Nanobody substitutions against 5-carboxymethyl-2-hydroxymuconate isomerase

This site on 5-carboxymethyl-2-hydroxymuconate isomerase from Paracoccaceae spans alanine-rich helical surface, a loop and several charged residues. Alanine offers only a methyl group to grip, so a binder has to fit closely against small nonpolar side chains while accommodating the charges nearby.

Target sequence: MPHIVLEHGGLDQPLHPLMQALAEAVAAHPAVPRDAVKVRAHRVDYLLLSGEPSFAHVTLRLMDTRGADQHSELADAVMEVLRRDLPETCALCVETVAIPKASFRKR

Starting nanobody (VHH) sequence: QVQLQESGGGLVQAGGSLRLSCAASGSIGIIEKMGWYRQAPGKQREFVAISSNVVNIYAGSVKGRFTISRDNAKNTVYLQMNSLEPEDTAVYYCNVVSNRGEYWGQGTQVTVSA

Here is the predicted structure of the unmutated complex.
Amino acid sequence: MPHIVLEHGGLDQPLHPLMQALAEAVAAHPAVPRDAVKVRAHRVDYLLLSGEPSFAHVTLRLMDTRGADQHSELADAVMEVLRRDLPETCALCVETVAIPKASFRKR
Amino acid sequence: QVQLQESGGGLVQAGGSLRLSCAASGSIGIIEKMGWYRQAPGKQREFVAISSNVVNIYAGSVKGRFTISRDNAKNTVYLQMNSLEPEDTAVYYCNVVSNRGEYWGQGTQVTVSA
Repeated sequence: MPHIVLEHGGLDQPLHPLMQALAEAVAAHPAVPRDAVKVRAHRVDYLLLSGEPSFAHVTLRLMDTRGADQHSELADAVMEVLRRDLPETCALCVETVAIPKASFRKR
Repeated sequence: QVQLQESGGGLVQAGGSLRLSCAASGSIGIIEKMGWYRQAPGKQREFVAISSNVVNIYAGSVKGRFTISRDNAKNTVYLQMNSLEPEDTAVYYCNVVSNRGEYWGQGTQVTVSA
């Protein structure tokens, strides 16, 4: 159950197309079940950056049963989409976070 | 009827290069992704590279050395394999996922000698 959490600020473009591309990129990985990816975006109103006019930070949340290779492969896919779809001046970060399966509940 | 034809395999020395091709023919439908898997003797089949309509994804063991590409006019996917290592020795299988199903090639042998 990958969760894509996009934090962003200073962007003037609509983000639904980016969110769709992020979901599709993660779902393209053979270890990711079709229809398992969830995406949400949070606009940050107050920014202090080192000269960049905007930023996007993706936290990719993955069950802790996935290995480090899958984390790296999925992070690369996410970064490729961000670089393609966002301005070159936008500061970009991608991180992965393990979700403890033992305490995770969903419906 | 759908056919996937792989080509480009063979024997190469470590450090060398090979280029695999896979051409899809027949009533394949609308292709969603094309890619390559491999299976070494005594191991399970593993993902190598996949090209979707959005992104190319690589297994960590081949990233930086292998490049996947597509020629959509010919329904053909390619795998450029550079800096080959003996650990890359395997049968390489073409995989295509379309709106009509999932299809596999017959496999092509790649052997990398030390």

All structures and effects on binding here are computed predictions, not measurements. Numbering runs sequentially along each chain and follows no antibody scheme. Each candidate is made from the baseline, the best design so far, which at first is the starting nanobody.

The first candidate carries I50P in CDR2, where the isoleucine rests against target P30. The variant is predicted to associate less readily than the baseline. Proline still meets P30, so the contacts leave the loss unexplained, although its rigid backbone and missing amide hydrogen may disturb the local structure.

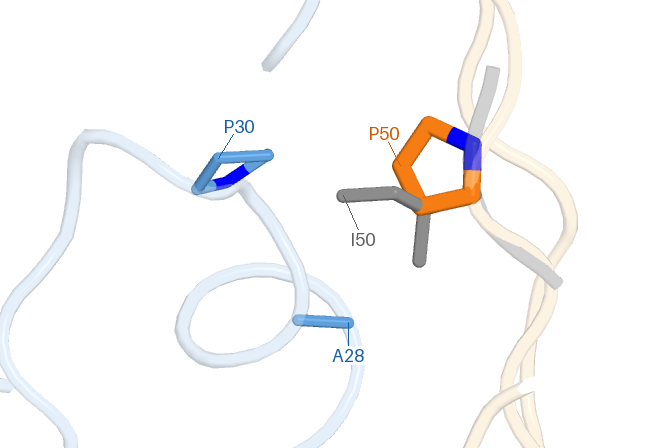
I50P beside target A28 and P30, with the old side chain gray, the new one orange and target residues blue. These views use one predicted model apiece and draw its polar contacts as dashes; only those that persist from model to model count as bonds in the text.

I50V and I57F come together in CDR2. I50 contacts target P30, and I57 lies against target A28, H29 and A77. The predicted outcome for engagement is an improvement, and both substitutions enter the baseline. F57 adds target P30, E73 and L74, while V50 only grazes A28 and P30. Some contacts elsewhere disappear, including a backbone hydrogen bond from binder G60 to target E73. The broad ring plausibly spans loop and helix better, though this pair does not separate the substitutions.

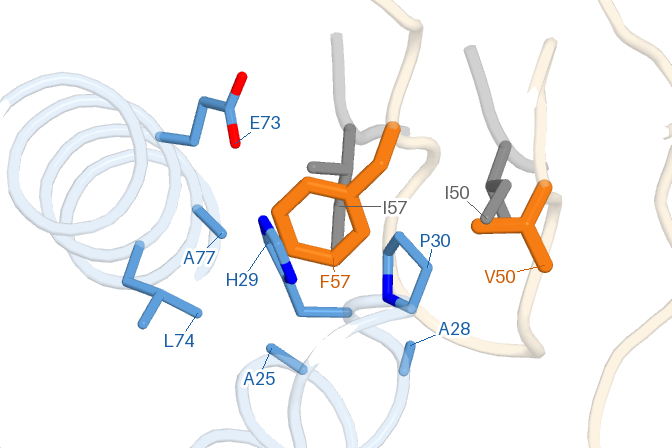
I57F and I50V with target A28, H29, P30, E73, L74 and A77.

The next candidate combines S52H and V55L in CDR2 with S98A in CDR3. The serines lightly touch target A28 and R34, respectively, and V55 sits on target A25 and A77. This combination is expected to worsen binding greatly. No reliable bound arrangement emerges, so crowding by the larger CDR2 side chains is only a possibility.

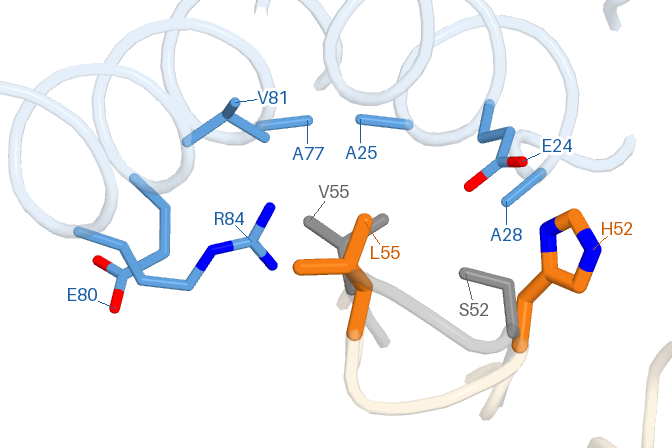
V55L and S52H with target A25, A28, A77 and E80.

K33S shortens a CDR1 lysine that brushes target A27, A28 and H29. The computed verdict is strongly destabilizing for binding. Serine holds no steady contact, although binder V97 gains packing against target R34. The lysine's light contacts may understate its role: it hydrogen bonds to the A28 backbone in the starting model, and serine lacks both its reach and its charge.

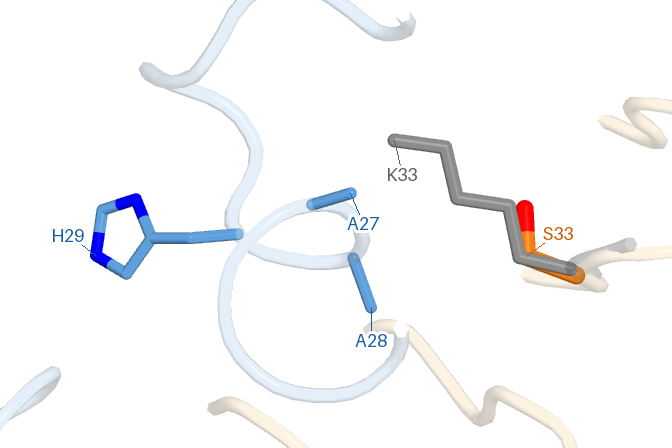
K33S beside target A27, A28 and H29.

F57L removes the ring that covers target A28, H29, P30, E73, L74 and A77. The modelled variant associates less readily than the baseline. Leucine retains only A28, H29 and A77, and gains elsewhere, such as binder Y37 against target P30, do not compensate. The wider aromatic surface appears to be useful in its own right.

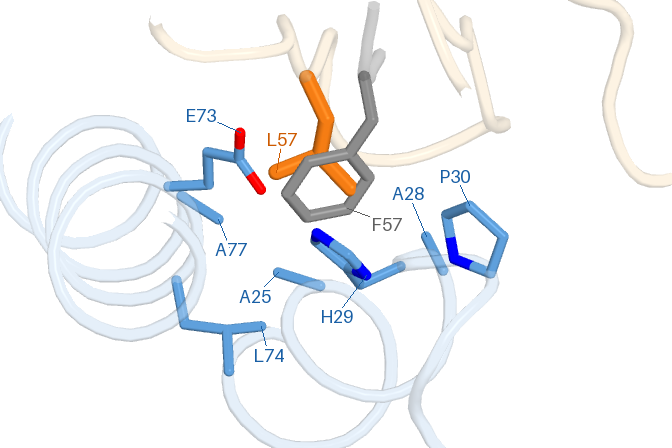
F57L with target A28, H29, P30, E73, L74 and A77.

E32Q is paired with V55G. E32, in CDR1, forms a salt bridge with target R34, and V55 rests on target A25 and A77. The outcome for predicted engagement is a large loss. The binder cannot be placed with confidence. Removing either the negative charge or the nonpolar side chain could be responsible.

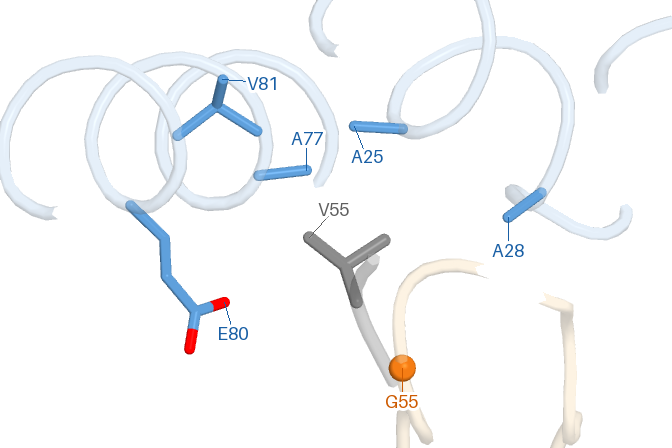
V55G with target A25, A28, A77, E80 and V81.

V54Q changes a CDR2 valine that contacts target A21, E24 and A25 and whose backbone hydrogen bonds to target R84. This substitution is expected to improve binding, and it joins the baseline. Glutamine keeps those contacts and adds side-chain hydrogen bonds to E24 and R84, while binder V55 regains target E80. An amide both donates and accepts hydrogen bonds, which likely suits these oppositely charged partners.

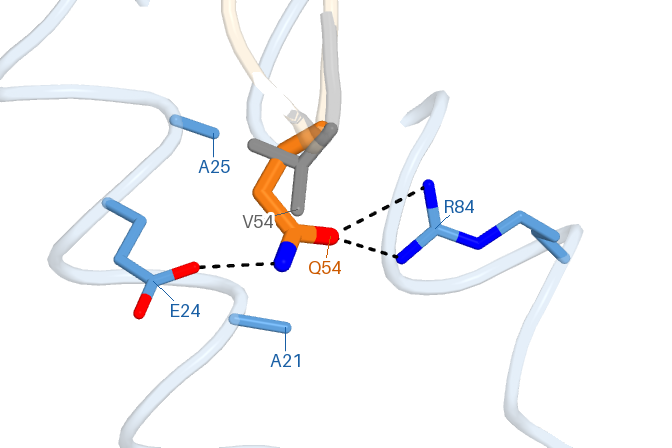
V54Q beside target A21, E24, A25 and R84.

V55I and N99Q each add one carbon to a side chain. V55 lies against target A25, A77 and E80, and N99 in CDR3 skims target R34. The pair is computed to be strongly destabilizing for binding. Both new residues keep the same partners, so the contacts offer no explanation. Limited room around binder position 55 is one possibility.

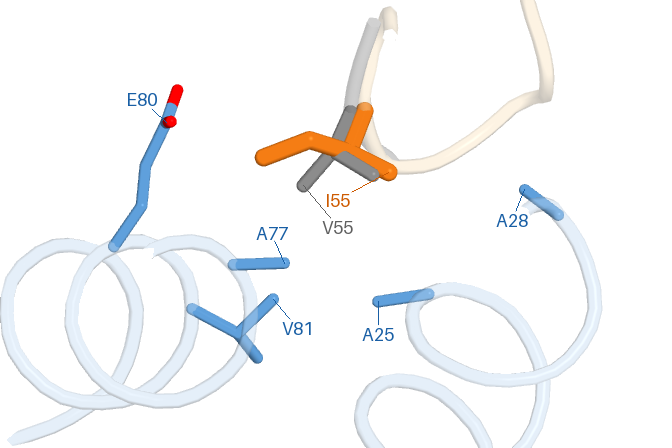
V55I with target A25, A28, A77, E80 and V81.

F57I comes with N99T. In this baseline F57 covers target A28, H29, P30, E73 and A77, while N99 grazes target R34. Association is predicted to be less favorable than for the baseline. Isoleucine gives up P30 and E73, T99 has no steady partner, and binder V55 loses target A77. Binder G60 and K63 recover polar contacts with target E73 and D76, but these apparently cannot replace the ring's packing.

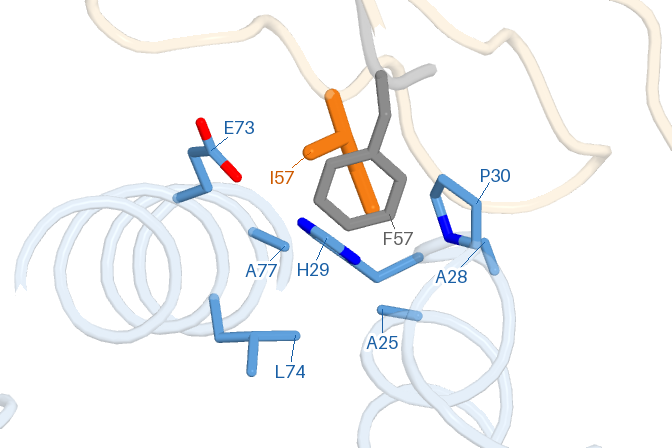
F57I with target A28, H29, P30, E73 and A77.

K33R, Q54L and N99G alter all three CDRs. K33 hydrogen bonds to the backbone of target A28, Q54 to target E24 and R84, and N99 lightly touches target R34. The modelled result is a large loss of engagement. R33 makes only glancing contacts, L54 keeps the backbone bond to R84 but lacks the side-chain bonds, and G99 has no lasting contact. The missing hydrogen bonds are a likely cause, with each substitution's share unknown.

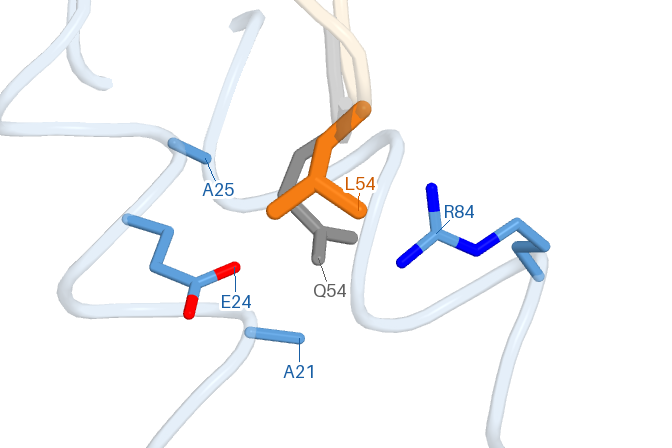
Q54L beside target A21, E24, A25 and R84.

Another candidate carries E32D, Q54W and V55D. E32 pairs with target R34, Q54 bonds to target E24 and R84, and V55 contacts target A25, A77 and E80. Together the substitutions are expected to make binding much worse. There is no dependable pose to inspect. A carboxylate near the target's alanines and E80 could be costly, as could a bulky indole or a shorter reach toward R34.

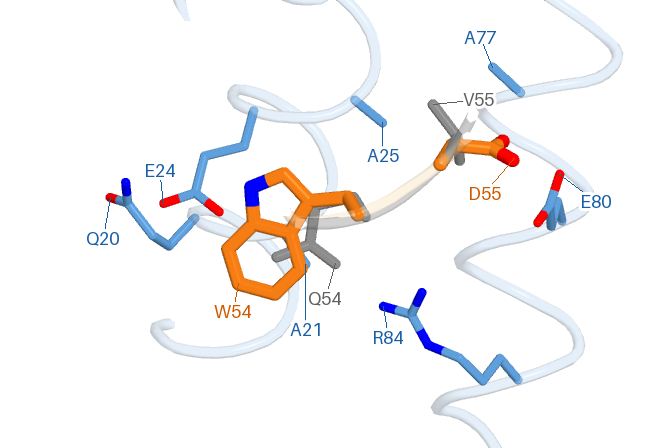
Q54W and V55D, laid onto the earlier design's pose, with target E24, A25, A77, E80 and R84.

V55H and F57Y change the valine on target A25, A77 and E80 and the ring that stretches from target P30 to A77. The predicted verdict is strongly destabilizing for the complex. The binder's placement is uncertain. Both substitutions bring polar groups to largely nonpolar contacts, where they might shed water without finding partners.

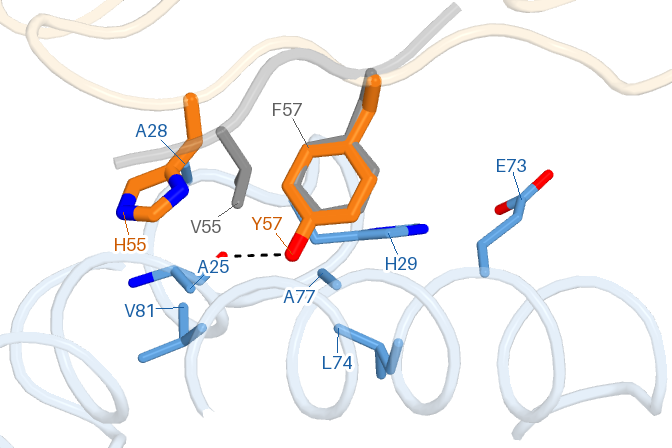
F57Y and V55H with target A25, A28, H29, E73 and A77.

Q54V is combined with V97E in CDR3. The Q54 side chain hydrogen bonds to target E24 and R84, and V97 brushes target R34. This variant is computed to associate less readily than the baseline. V54 retains packing and the backbone bond but has no amide, and binder V55 loses target E80. E97 still only brushes R34, so there seems to be no new salt bridge to offset the lost hydrogen bonds.

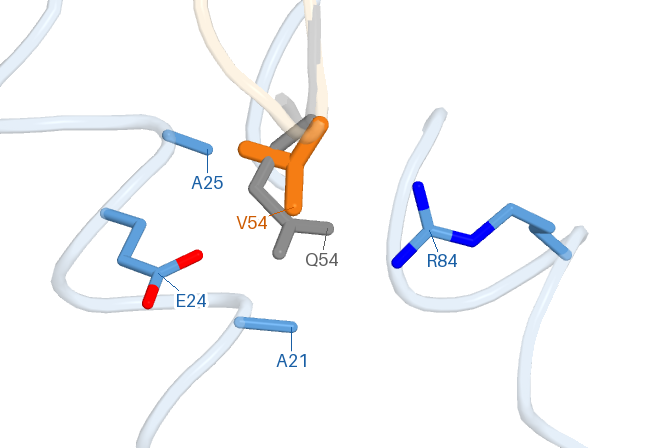
Q54V beside target A21, E24, A25 and R84.

E32D and N99Q both lie near target R34, which forms a salt bridge with binder E32 and faintly contacts binder N99. The predicted outcome for engagement is a loss. Neither new residue keeps a steady contact. Aspartate preserves the charge but is one carbon shorter, and probably falls short of the arginine.

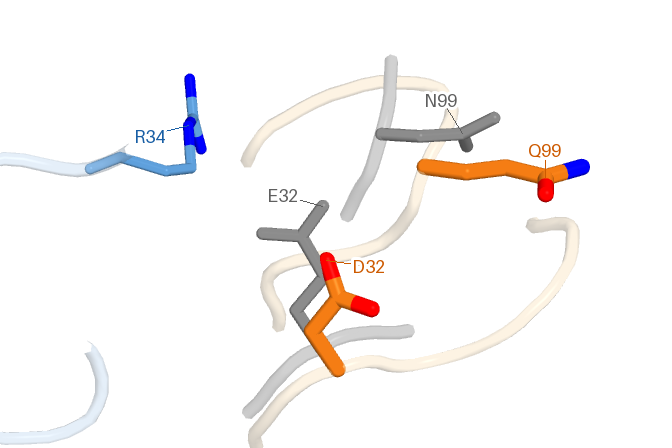
E32D and N99Q with target R34.

V50R, V55M and S98Y are made together. V50 grazes target A28 and P30, V55 sits on target A25, A77 and E80, and S98 grazes target R34. This set is expected to worsen binding sharply. No trustworthy pose results. All the replacements are larger, so crowding is plausible but cannot be located.

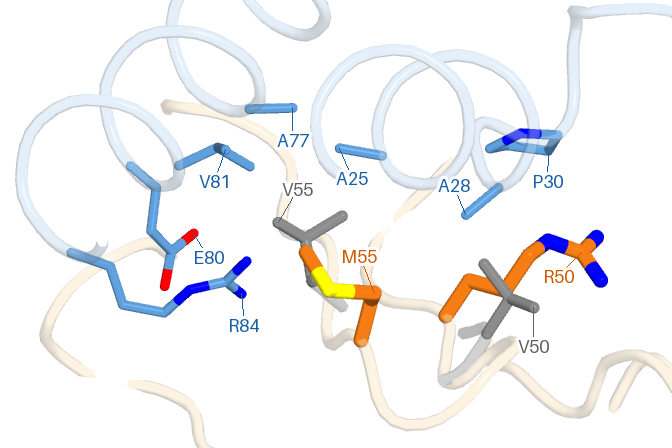
V55M and V50R with target A25, A28, P30, A77 and E80.

V55L is next paired with Y58R in CDR2. V55 contacts target A25, A77 and E80, while Y58 just reaches target E73. The computed effect on binding is strongly destabilizing. The bound arrangement is unresolved, leaving no evidence that the arginine pairs with E73. Leucine at 55 has now fared badly with different companions, which suggests a poor fit.

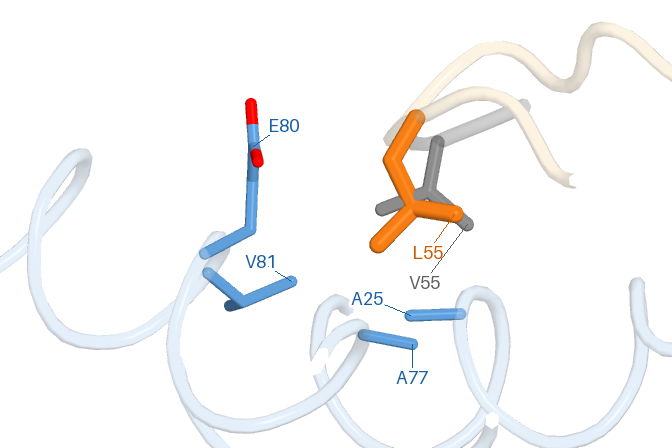
V55L beside target A25, A77, E80 and V81.

S52T, F57L and S98R replace the serines that skim target A28 and R34, along with the ring on target A28, H29, P30, E73 and A77. The variant is predicted to associate far less readily than the baseline. T52 settles against A28, but L57 keeps only H29 and A77, and R98 finds no steady partner. Reduced packing probably contributes. F57L alone has a milder effect on an earlier baseline, so the serine replacements may add to the cost.

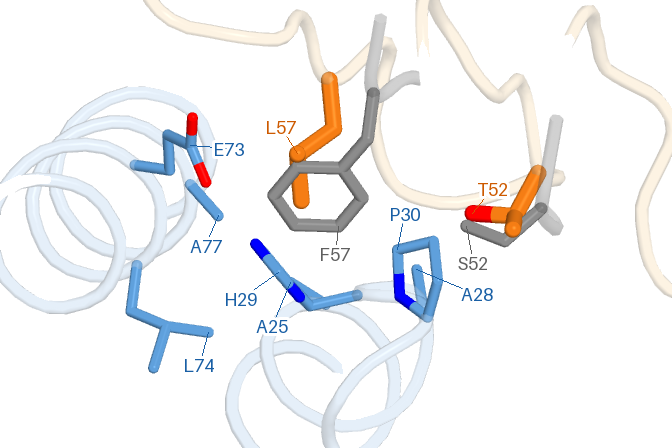
F57L and S52T with target A28, H29, P30, E73 and A77.

Q54H, V55R and F57I all fall in CDR2. Q54 bonds to target E24 and R84, V55 lies on target A25, A77 and E80, and F57 spans the target's loop and helix. The outcome for modelled engagement is a large loss. The pose is too uncertain to assign contacts. Losing the amide and phenyl ring while placing a long, charged side chain against alanines could all play a part.

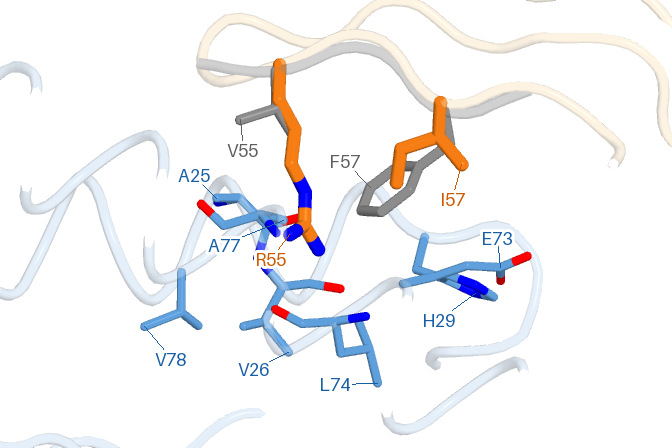
F57I and V55R, laid onto the earlier design's pose, with target A25, H29, E73, L74 and A77.

S52G and N56K in CDR2 accompany N99T in CDR3. S52 lightly touches target A28, N56 has no steady partner, and N99 lightly touches target R34. These substitutions are expected to improve binding, and all enter the baseline. G52 and T99 keep the same faint contacts and K56 makes no steady one, so the contacts do not explain the gain. Altered loop conformation or overall charge may contribute.

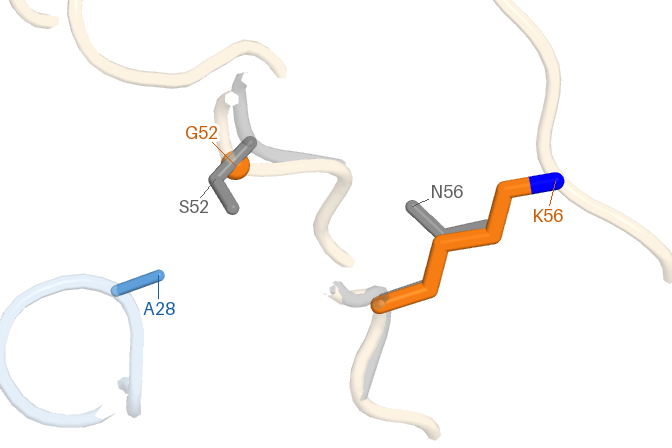
S52G and N56K with target A28.

The best design overall carries I50V, S52G, V54Q, N56K, I57F and N99T. It is predicted to bind far better than the starting nanobody, and its interface is modelled with confidence.

Final sequence: QVQLQESGGGLVQAGGSLRLSCAASGSIGIIEKMGWYRQAPGKQREFVAVSGNQVKFYAGSVKGRFTISRDNAKNTVYLQMNSLEPEDTAVYYCNVVSTRGEYWGQGTQVTVSA

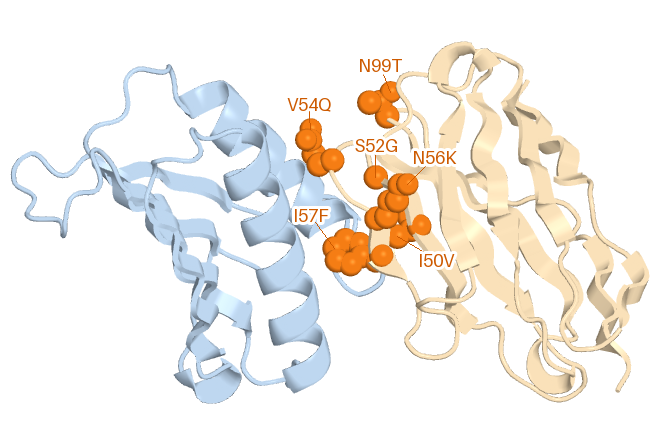
The whole final complex, with the target pale blue, the binder pale orange and side chains that differ from the start as orange spheres.

The predictions favor an interface carried by binder positions 54, 55 and 57. At 54 they favor glutamine, whose amide hydrogen bonds to target E24 and R84 while its carbons pack near A21 and A25. At 57 they favor phenylalanine, which covers target A28, H29, P30, E73 and A77 more fully than leucine or isoleucine. At 55 they favor keeping a compact, nonpolar valine against target A25, A77 and E80. Every candidate replacing it fares far worse, even with isoleucine, although each also carries other substitutions.

Around this core, the predictions favor lysine at binder position 33, bonding to the backbone of target A27 and A28, and glutamate at 32, long enough to pair with target R34. Only the lysine is tested on its own. Framework F47 also rests on target P30 but is never varied. Small residues at binder positions 50, 52 and 99 and lysine at 56 are compatible with the best predicted binding, though none earns individual credit. The changes to avoid, on this computed evidence, are proline at 50, shortening the charged CDR1 side chains, giving up the amide at 54 or the ring at 57, and altering the size or polarity of the residue at 55.